Q: The target is ClpC, the ATP-binding subunit of the ATP-dependent Clp protease from Actinomycetes, possibly just one domain of it: MFERFTDGAQAVVRGAQVEAHDRGASSVRSEHLLAAVLTVPDTLAQATLTGLEVDLPALLRAVRALPDDADPPARPSADDAQALAALGIDLAEVRRRIEESFGPGALERTRAAQGRRAGRRRPRWDSSAKKVLELSLREALHLRHHGIGTEHVLLGLLHPGTGAAQQVLAGAGVRLDTARLLVAELVRGRAAG

The starting design is a 63-residue minibinder: MKKKTKKEKEKEKEKEKIIDKLIKIINKLLVKALDSDDENAEEIQYLLYNFAVEKLMRFKEEQ

Here is the predicted structure of the unmutated complex.
């Protein structure tokens, strides 16, 4: 059995897409992730911020008051399947198994791949938001937590250089080191029961 | 606190480099799922992401 990207974190990620769409943004950015963290109910991220005495309604107003930016164009990426092969993950085998179940091209049949006719498809993820998601995984691994929750998305948002959301959080007095300690305490307290 | 030898520090740094590269690849799987409009493709990519994350966490926990 494998660990999952938690239901709360999935809700935050979906909420960030909705936030970007509702604002007419060209992409999903870090500020949209923060707004989602503050609006998805009953998250450990909100409990962390409340434990740090952050005024959540004021923080939500601050992040939603950020100006709209035109995003730079997306950049090409180079896949590196060799690293996955070192773990025994053969991407070609995994792709083959999925295509046997769902037909050839199942992984490539997305609205984004077919989206030249869909003028209102979901905004794509920009580099700031992608970095937050990457850092969320790194924080979960650092803390030795079994999944990636909203608390780890919050920690990812707190890293310097991730974008406008980090600046808003820093302005509210939230520090990464202090937040990380509280996340660890809150997760430990809930797991111990 | 245990103090690590020079060889142990070098081995840990090499392991951290592998983990760093794996994290970036795994995050690409997540982003591909998030950009997908096909409900089945999205679920498939989330399963791949979670499988890869579990493997990465096991790799990090191994000596």
């Amino acid at each position: 059995m494998f660990e999952r990207f938690t239901d709360g974190a999935q809700a935050v990620v979906r909420g960030a897409q909705v936030e970007a769409h509702d604002r007419g943004a060209s992409s999903v950015r870090s500020e949209h992730l923060l707004a989602a963290v503050l609006t998805v109910p009953d998250t450990l991220a909100q409990a962390t911020l409340t434990g740090l005495e952050v005024d959540l309604p004021a923080l939500l107003r601050a992040v939603r008051a950020l100006p709209d930016d035109a995003d730079p164009p997306a950049r090409p990426s180079a896949d590196d399947a060799q690293a996955l092969a070192a773990l025994g993950i053969d991407l070609a085998e995994v792709r083959r198994r999925i295509e046997e179940s769902f037909g050839p091209g199942a992984l490539e049949r997305t609205r984004a791949a077919q989206g030249r006719r869909a003028g209102r498809r979901r905004p794509r993820w920009d580099s700031s938001a992608k970095k937050v998601l990457e850092l969320s995984l790194r924080e979960a691994l650092h803390l030795r937590h079994h999944g990636i929750g909203t608390e780890h998305v919050l920690l990812g948002l707190l890293h310097p250089g991730t974008g406008a959301a980090q600046q808003v959080l820093a302005g509210a007095g939230v520090r990464l080191d202090t937040a990380r300690l509280l996340v660890a305490e809150l997760v430990r307290g809930r797991a111990a029961g | 606190m245990k103090k690590k030898t020079k060889k142990e520090k070098e081995k840990e740094k090499e392991k951290e480099k592998i983990i760093d590269k794996l994290i970036k690849i795994i995050n690409k799987l997540l982003v591909k799922a998030l950009d997908s409009d096909d409900e089945n493709a999205e679920e498939i990519q989330y399963l791949l992401y979670n499988f890869a994350v579990e493997k990465l966490m096991r790799f990090k926990e191994e000596q």

Where does it sit?

A: Its two helices lie against a helical surface where target L133, L137 and L141 offer hydrophobic contact among charged K130, E134 and R138. Target loops around R4, W125 and H146 border the site. Every structure and binding outcome here is a prediction from a modelled interface, not a measurement.

Q: In the first round, do V to S at position 31, Y to W at position 46 and E to D at position 61 make the binder stick better?

A: Yes, predicted binding improves. Binder S31 keeps valine's contact with target K130 and adds a hydrogen bond. The larger ring of binder W46 rests on target F5, which tyrosine only grazed, and binder D61 hydrogen-bonds to target H146. Any of these could help. All three carry forward into the parent, the best design so far.

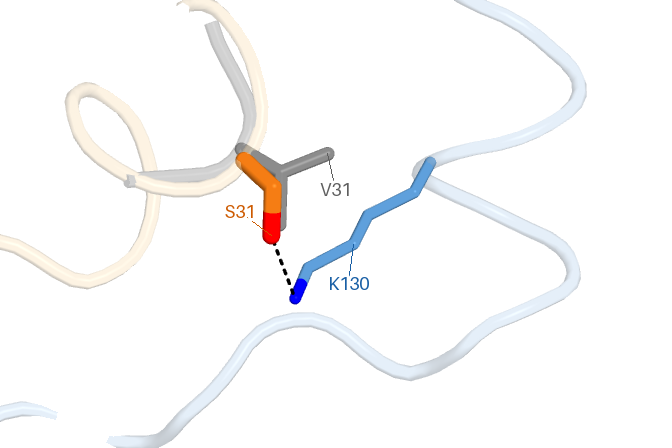
V to S at position 31 beside target K130, with the old side chain gray, the new one orange and the target blue. Only one of the repeated predictions is pictured each time, with dashes for its possible hydrogen bonds; a bond that most other predictions lack is treated as absent in the text.

Q: If we change D to Q at position 38 and N to R at position 50, do we lose affinity?

A: Yes, predicted affinity falls sharply. Binder N50 touches target E3 and hydrogen-bonds to the backbone of target R4, whereas arginine lies against target F5 without that bond. Position 38 makes little contact either way, so the lost bond is the likelier cause.

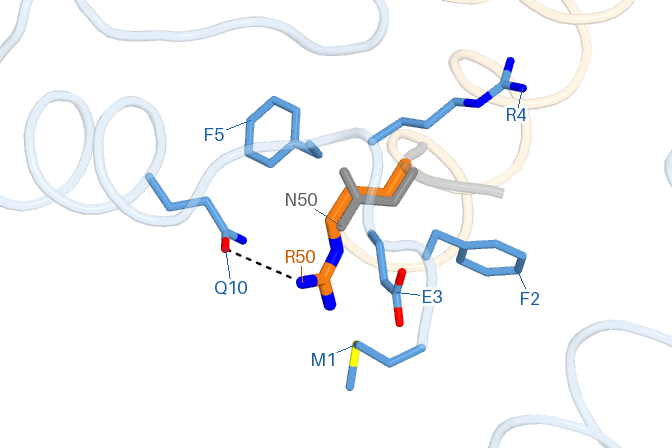
N to R at position 50, with target M1 through F5 and Q10.

Q: Would you expect N to Q at position 50 and A to S at position 52 to destabilise the complex?

A: Yes, it is predicted to be less stable. Glutamine bonds to the backbone of target R4 and F5, and position 52 stays off the target, so local contacts don't explain it. Elsewhere, binder I26 and Y49 lose target L137 and I148, perhaps because the longer side chain disturbs the fit.

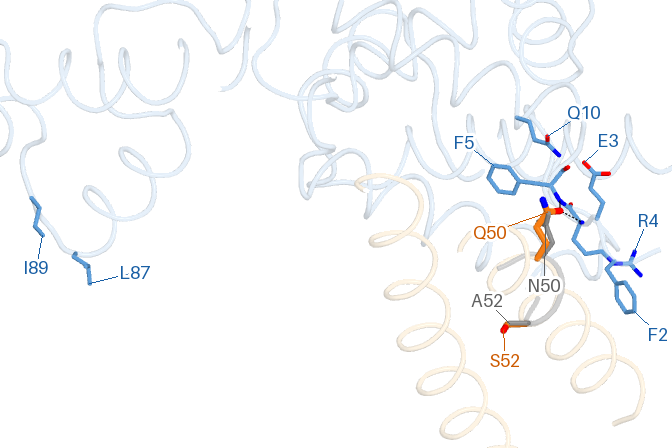
N to Q at position 50 and A to S at position 52, with target F2 through F5, L87 and I89.

Q: Tell me whether I to M at position 44 and N to I at position 50 leave binding better or worse than the parent's.

A: Worse, in the prediction. Binder M44 gains contact with target I98, but binder I50 trades the backbone hydrogen bond for contact with target F2. A hydrocarbon side chain cannot satisfy exposed backbone groups, which may account for the loss.

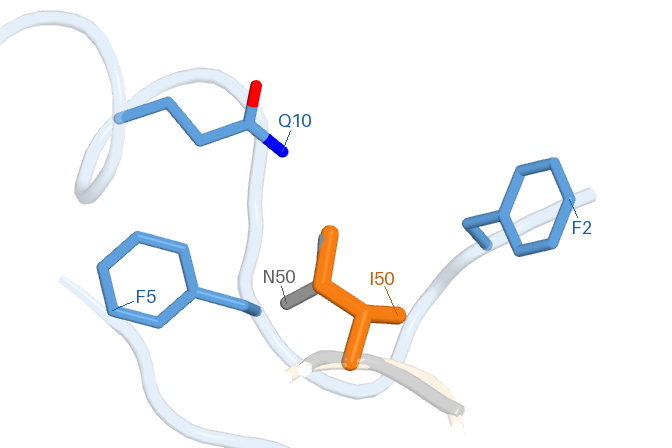
N to I at position 50, with target F2, F5 and Q10.

Q: Is binding better after N to Q at position 50 and L to I at position 56, or not?

A: It is predicted to be far worse. This time glutamine touches target R4 without bonding to it. Binder I56 still meets target L141, but the binder shifts, and its D61 loses the bond to target H146. Either change could be responsible.

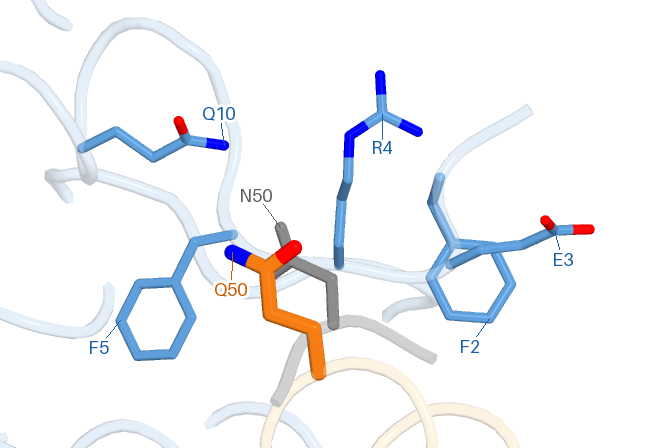
N to Q at position 50, with target F2 through F5 and Q10.

Q: Do L to K at position 30 and A to L at position 41 make the binder stick better?

A: No, predicted binding is much worse, and the binder cannot be placed reliably. In the parent, binder L30 sits against target L133, while binder A41 has no lasting contact. Putting a charge on that hydrophobic spot is a plausible cause.

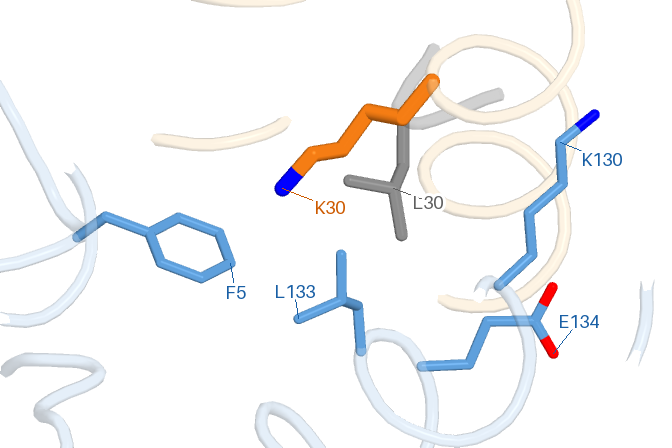
L to K at position 30, laid onto the parent's pose, with target F5, K130, L133 and E134.

Q: If we change D to R at position 38, F to L at position 51 and D to L at position 61, do we lose affinity?

A: Yes, predicted affinity drops steeply. Binder R38 stays clear of the target, and binder L51 only brushes it. Binder L61 gives up aspartate's bond to target H146, though it touches that residue and bonds to target R144 through its own backbone. The lost bond may matter, but it isn't tested alone.

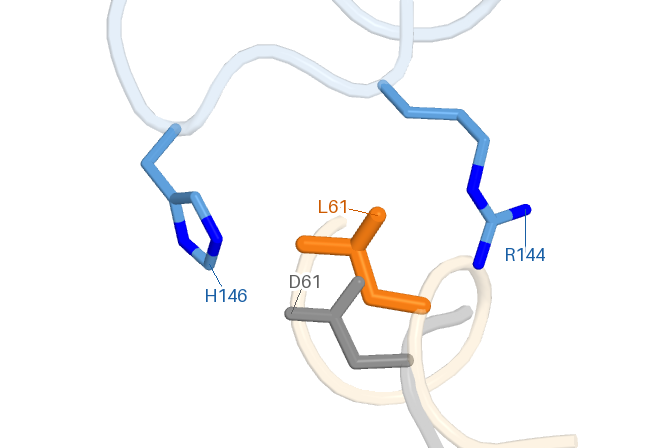
D to L at position 61, with target R144 and H146.

Q: Would you expect D to Q at position 38, L to Q at position 47 and V to D at position 53 to destabilise the complex?

A: Yes, severely, and the prediction yields no trustworthy arrangement. In the parent, binder V53 rests on target R4 and L137, while the other two positions contribute little contact. Burying a carboxylate against leucine is probably costly.

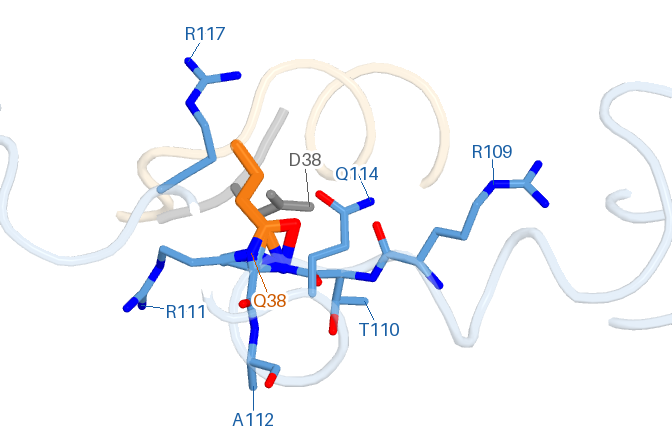
D to Q at position 38, with target R109 through A112, Q114 and R117.

Q: Tell me whether E to Y at position 42, A to W at position 52 and E to Y at position 54 leave binding better or worse.

A: Far worse, as modelled. Binder E42 and E54 form salt bridges with target R122 and R4, and both bridges vanish. Binder Y42 leans on target R14 instead, binder W52 finds no steady partner, and the pose moves. Aromatic rings seem poor replacements for those charge pairs.

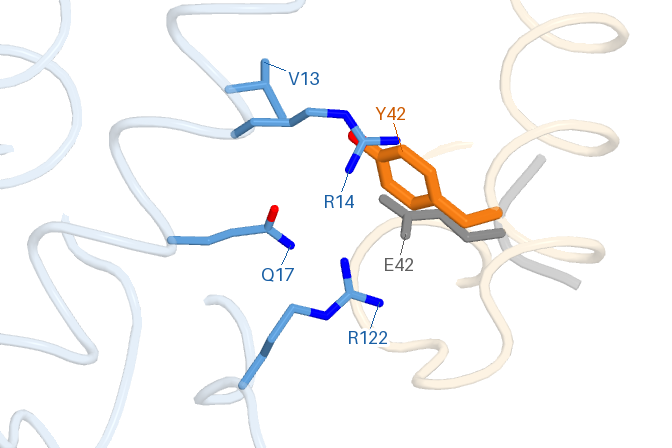
E to Y at position 42, with target V13, R14, Q17 and R122.

Q: Is binding better after K to N at position 60 and Q to D at position 63, or not?

A: Better, yes, by prediction. Binder N60 keeps lysine's contact with target L141 and adds a hydrogen bond to its backbone. Binder D63 has no steady contact, though both changes make the binder less positive, which may suit this arginine-rich site. Both join the parent.

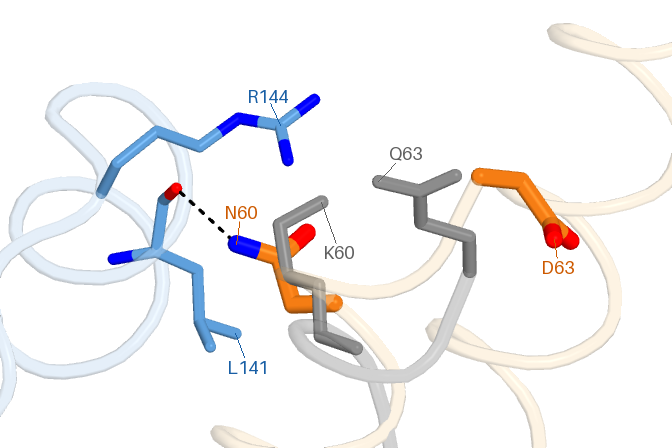
K to N at position 60 and Q to D at position 63, with target L141 and R144.

Q: Do L to F at position 30 and D to L at position 35 make this new parent stick better?

A: No, predicted binding is much weaker. Binder F30 still meets target L133. Leucine at 35 keeps touching target R124 but loses aspartate's salt bridge to target K130 and its bond to the backbone of target W125. Binder S31 also loses its bond to target K130, so dismantling this polar cluster is a likely cost.

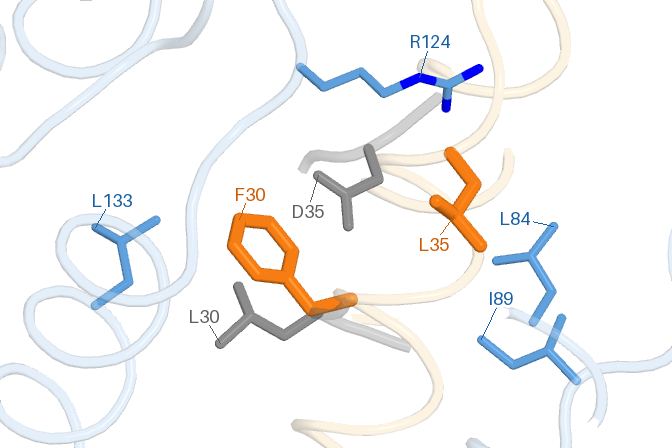
D to L at position 35 and L to F at position 30, with target L84, I89, R124 and L133.

Q: If we change D to W at position 35 and L to W at position 56, do we lose affinity?

A: Yes, expected affinity falls a long way, with no dependable pose to inspect. Tryptophan cannot reproduce the salt bridge of binder D35, and may be too bulky where binder L56 meets target L141.

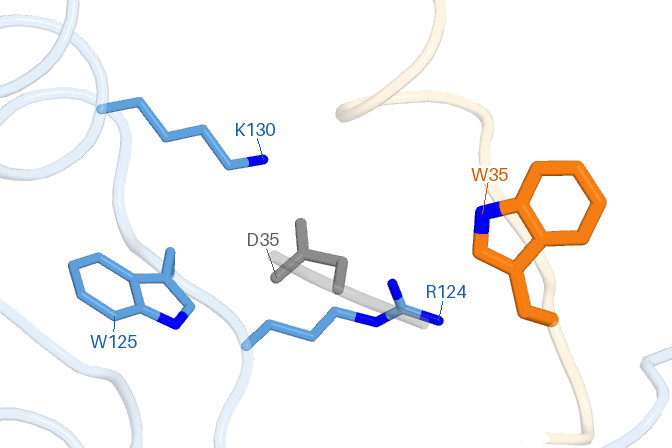
D to W at position 35, laid onto the parent's pose, with target R124, W125 and K130.

Q: Would you expect I to K at position 19, V to F at position 53 and E to Q at position 54 to destabilise the complex?

A: Yes, computed stability declines. Binder F53 keeps valine's partners and also reaches target H146, G147 and I148, while positions 19 and 54 make little contact before or after. However, binder I23 and N27 lose their packing and hydrogen bond, respectively, with target E134. The ring may gain contact at the other helix's expense.

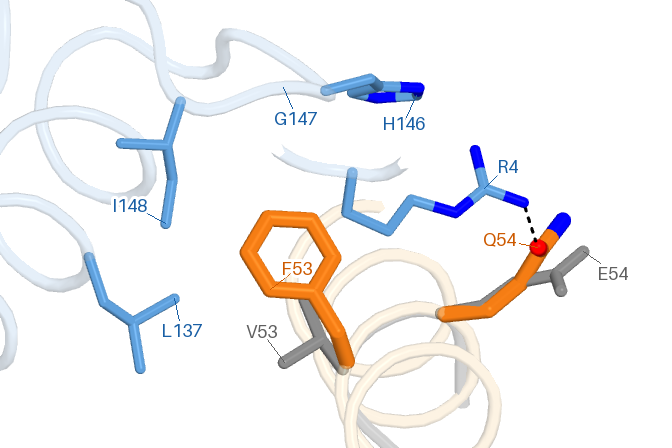
V to F at position 53 and E to Q at position 54, with target R4, L137 and H146 through I148.

Q: Tell me whether L to V at position 56 and N to D at position 60 leave binding better or worse.

A: The prediction is worse. The shorter valine no longer reaches target L141. Aspartate still touches that residue but loses the backbone bond, plausibly because it lacks asparagine's hydrogen-bond donor.

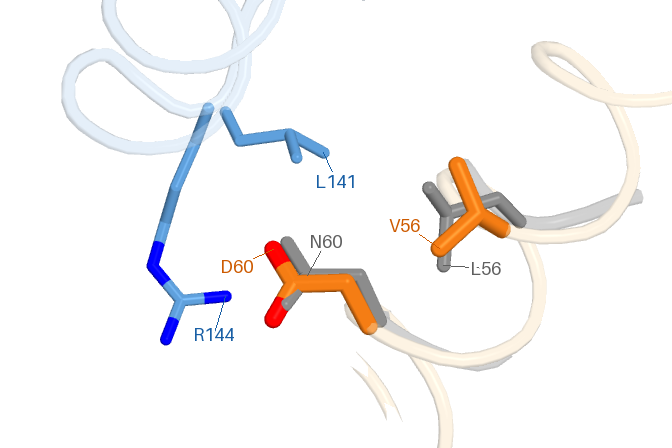
N to D at position 60 and L to V at position 56, with target L141 and R144.

Q: Is binding better after L to F at position 30 and L to Y at position 34, or not?

A: No, modelled binding is far worse. Binder F30 adds contacts with target V13 and W125. Binder Y34 touches those same residues and loses leucine's contact with target L133. Farther off, binder W46 loses target F2, and binder N50 its bond to target M1. Two rings may crowd a patch that fits two leucines.

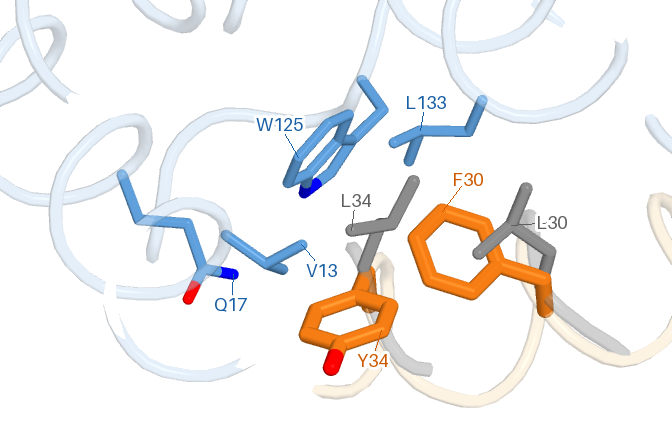
L to Y at position 34 and L to F at position 30, with target V13, Q17, W125 and L133.

Q: Do I to V at position 23, N to D at position 50 and M to F at position 57 make the binder stick better?

A: No, predicted binding stays roughly where it was, so the parent stands. Binder F57 extends methionine's contacts to target R4, L137, A140 and L141, and binder V23 swaps target L141 for L137. Binder D50 keeps the backbone bonds to target E3 and R4 but not M1. Gains and losses may cancel.

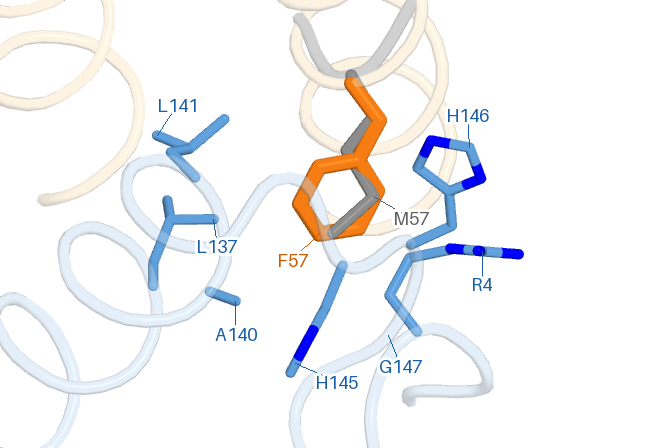
M to F at position 57, with target R4, L137, A140, L141 and H146.

Q: Which design comes out best overall?

A: The parent from round ten, predicted to bind far better than the start, with a confidently modelled interface. It carries S31, W46, N60, D61 and D63: MKKKTKKEKEKEKEKEKIIDKLIKIINKLLSKALDSDDENAEEIQWLLYNFAVEKLMRFNDED

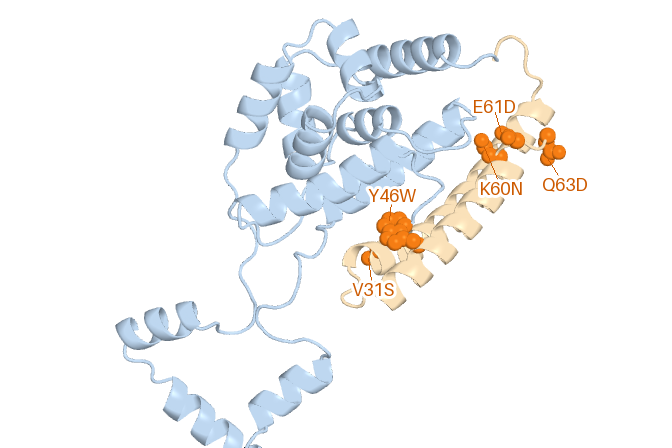
The whole final complex, with the target pale blue, the binder pale orange and side chains that differ from the start as orange spheres.

Q: What does this target want from a binder?

A: Since the changes come in groups, each position's role is an inference. The predictions favor moderately sized aliphatic side chains at binder positions 23, 26, 30, 34, 53 and 56, covering target L133, L137 and L141, with binder aromatics W46 and Y49 on target F5.

Around that core, they favor short polar groups. Binder N50 and N60 bond to target backbone, binder S31 and D35 hold target K130, and binder D61 meets target H146. Acids at binder positions 20 and 42 pair with target R138 and R122. Aspartate at binder position 50 and phenylalanine at 57 appear tolerated, at least together with valine at 23.

The predictions disfavor designs with charge at binder positions 30 or 53, aromatic bulk at 30, 34, 53 or 56, or beta-branched residues at 56. They also argue against longer or hydrophobic residues at 50, and against replacing the binder's interface acids with hydrophobic ones.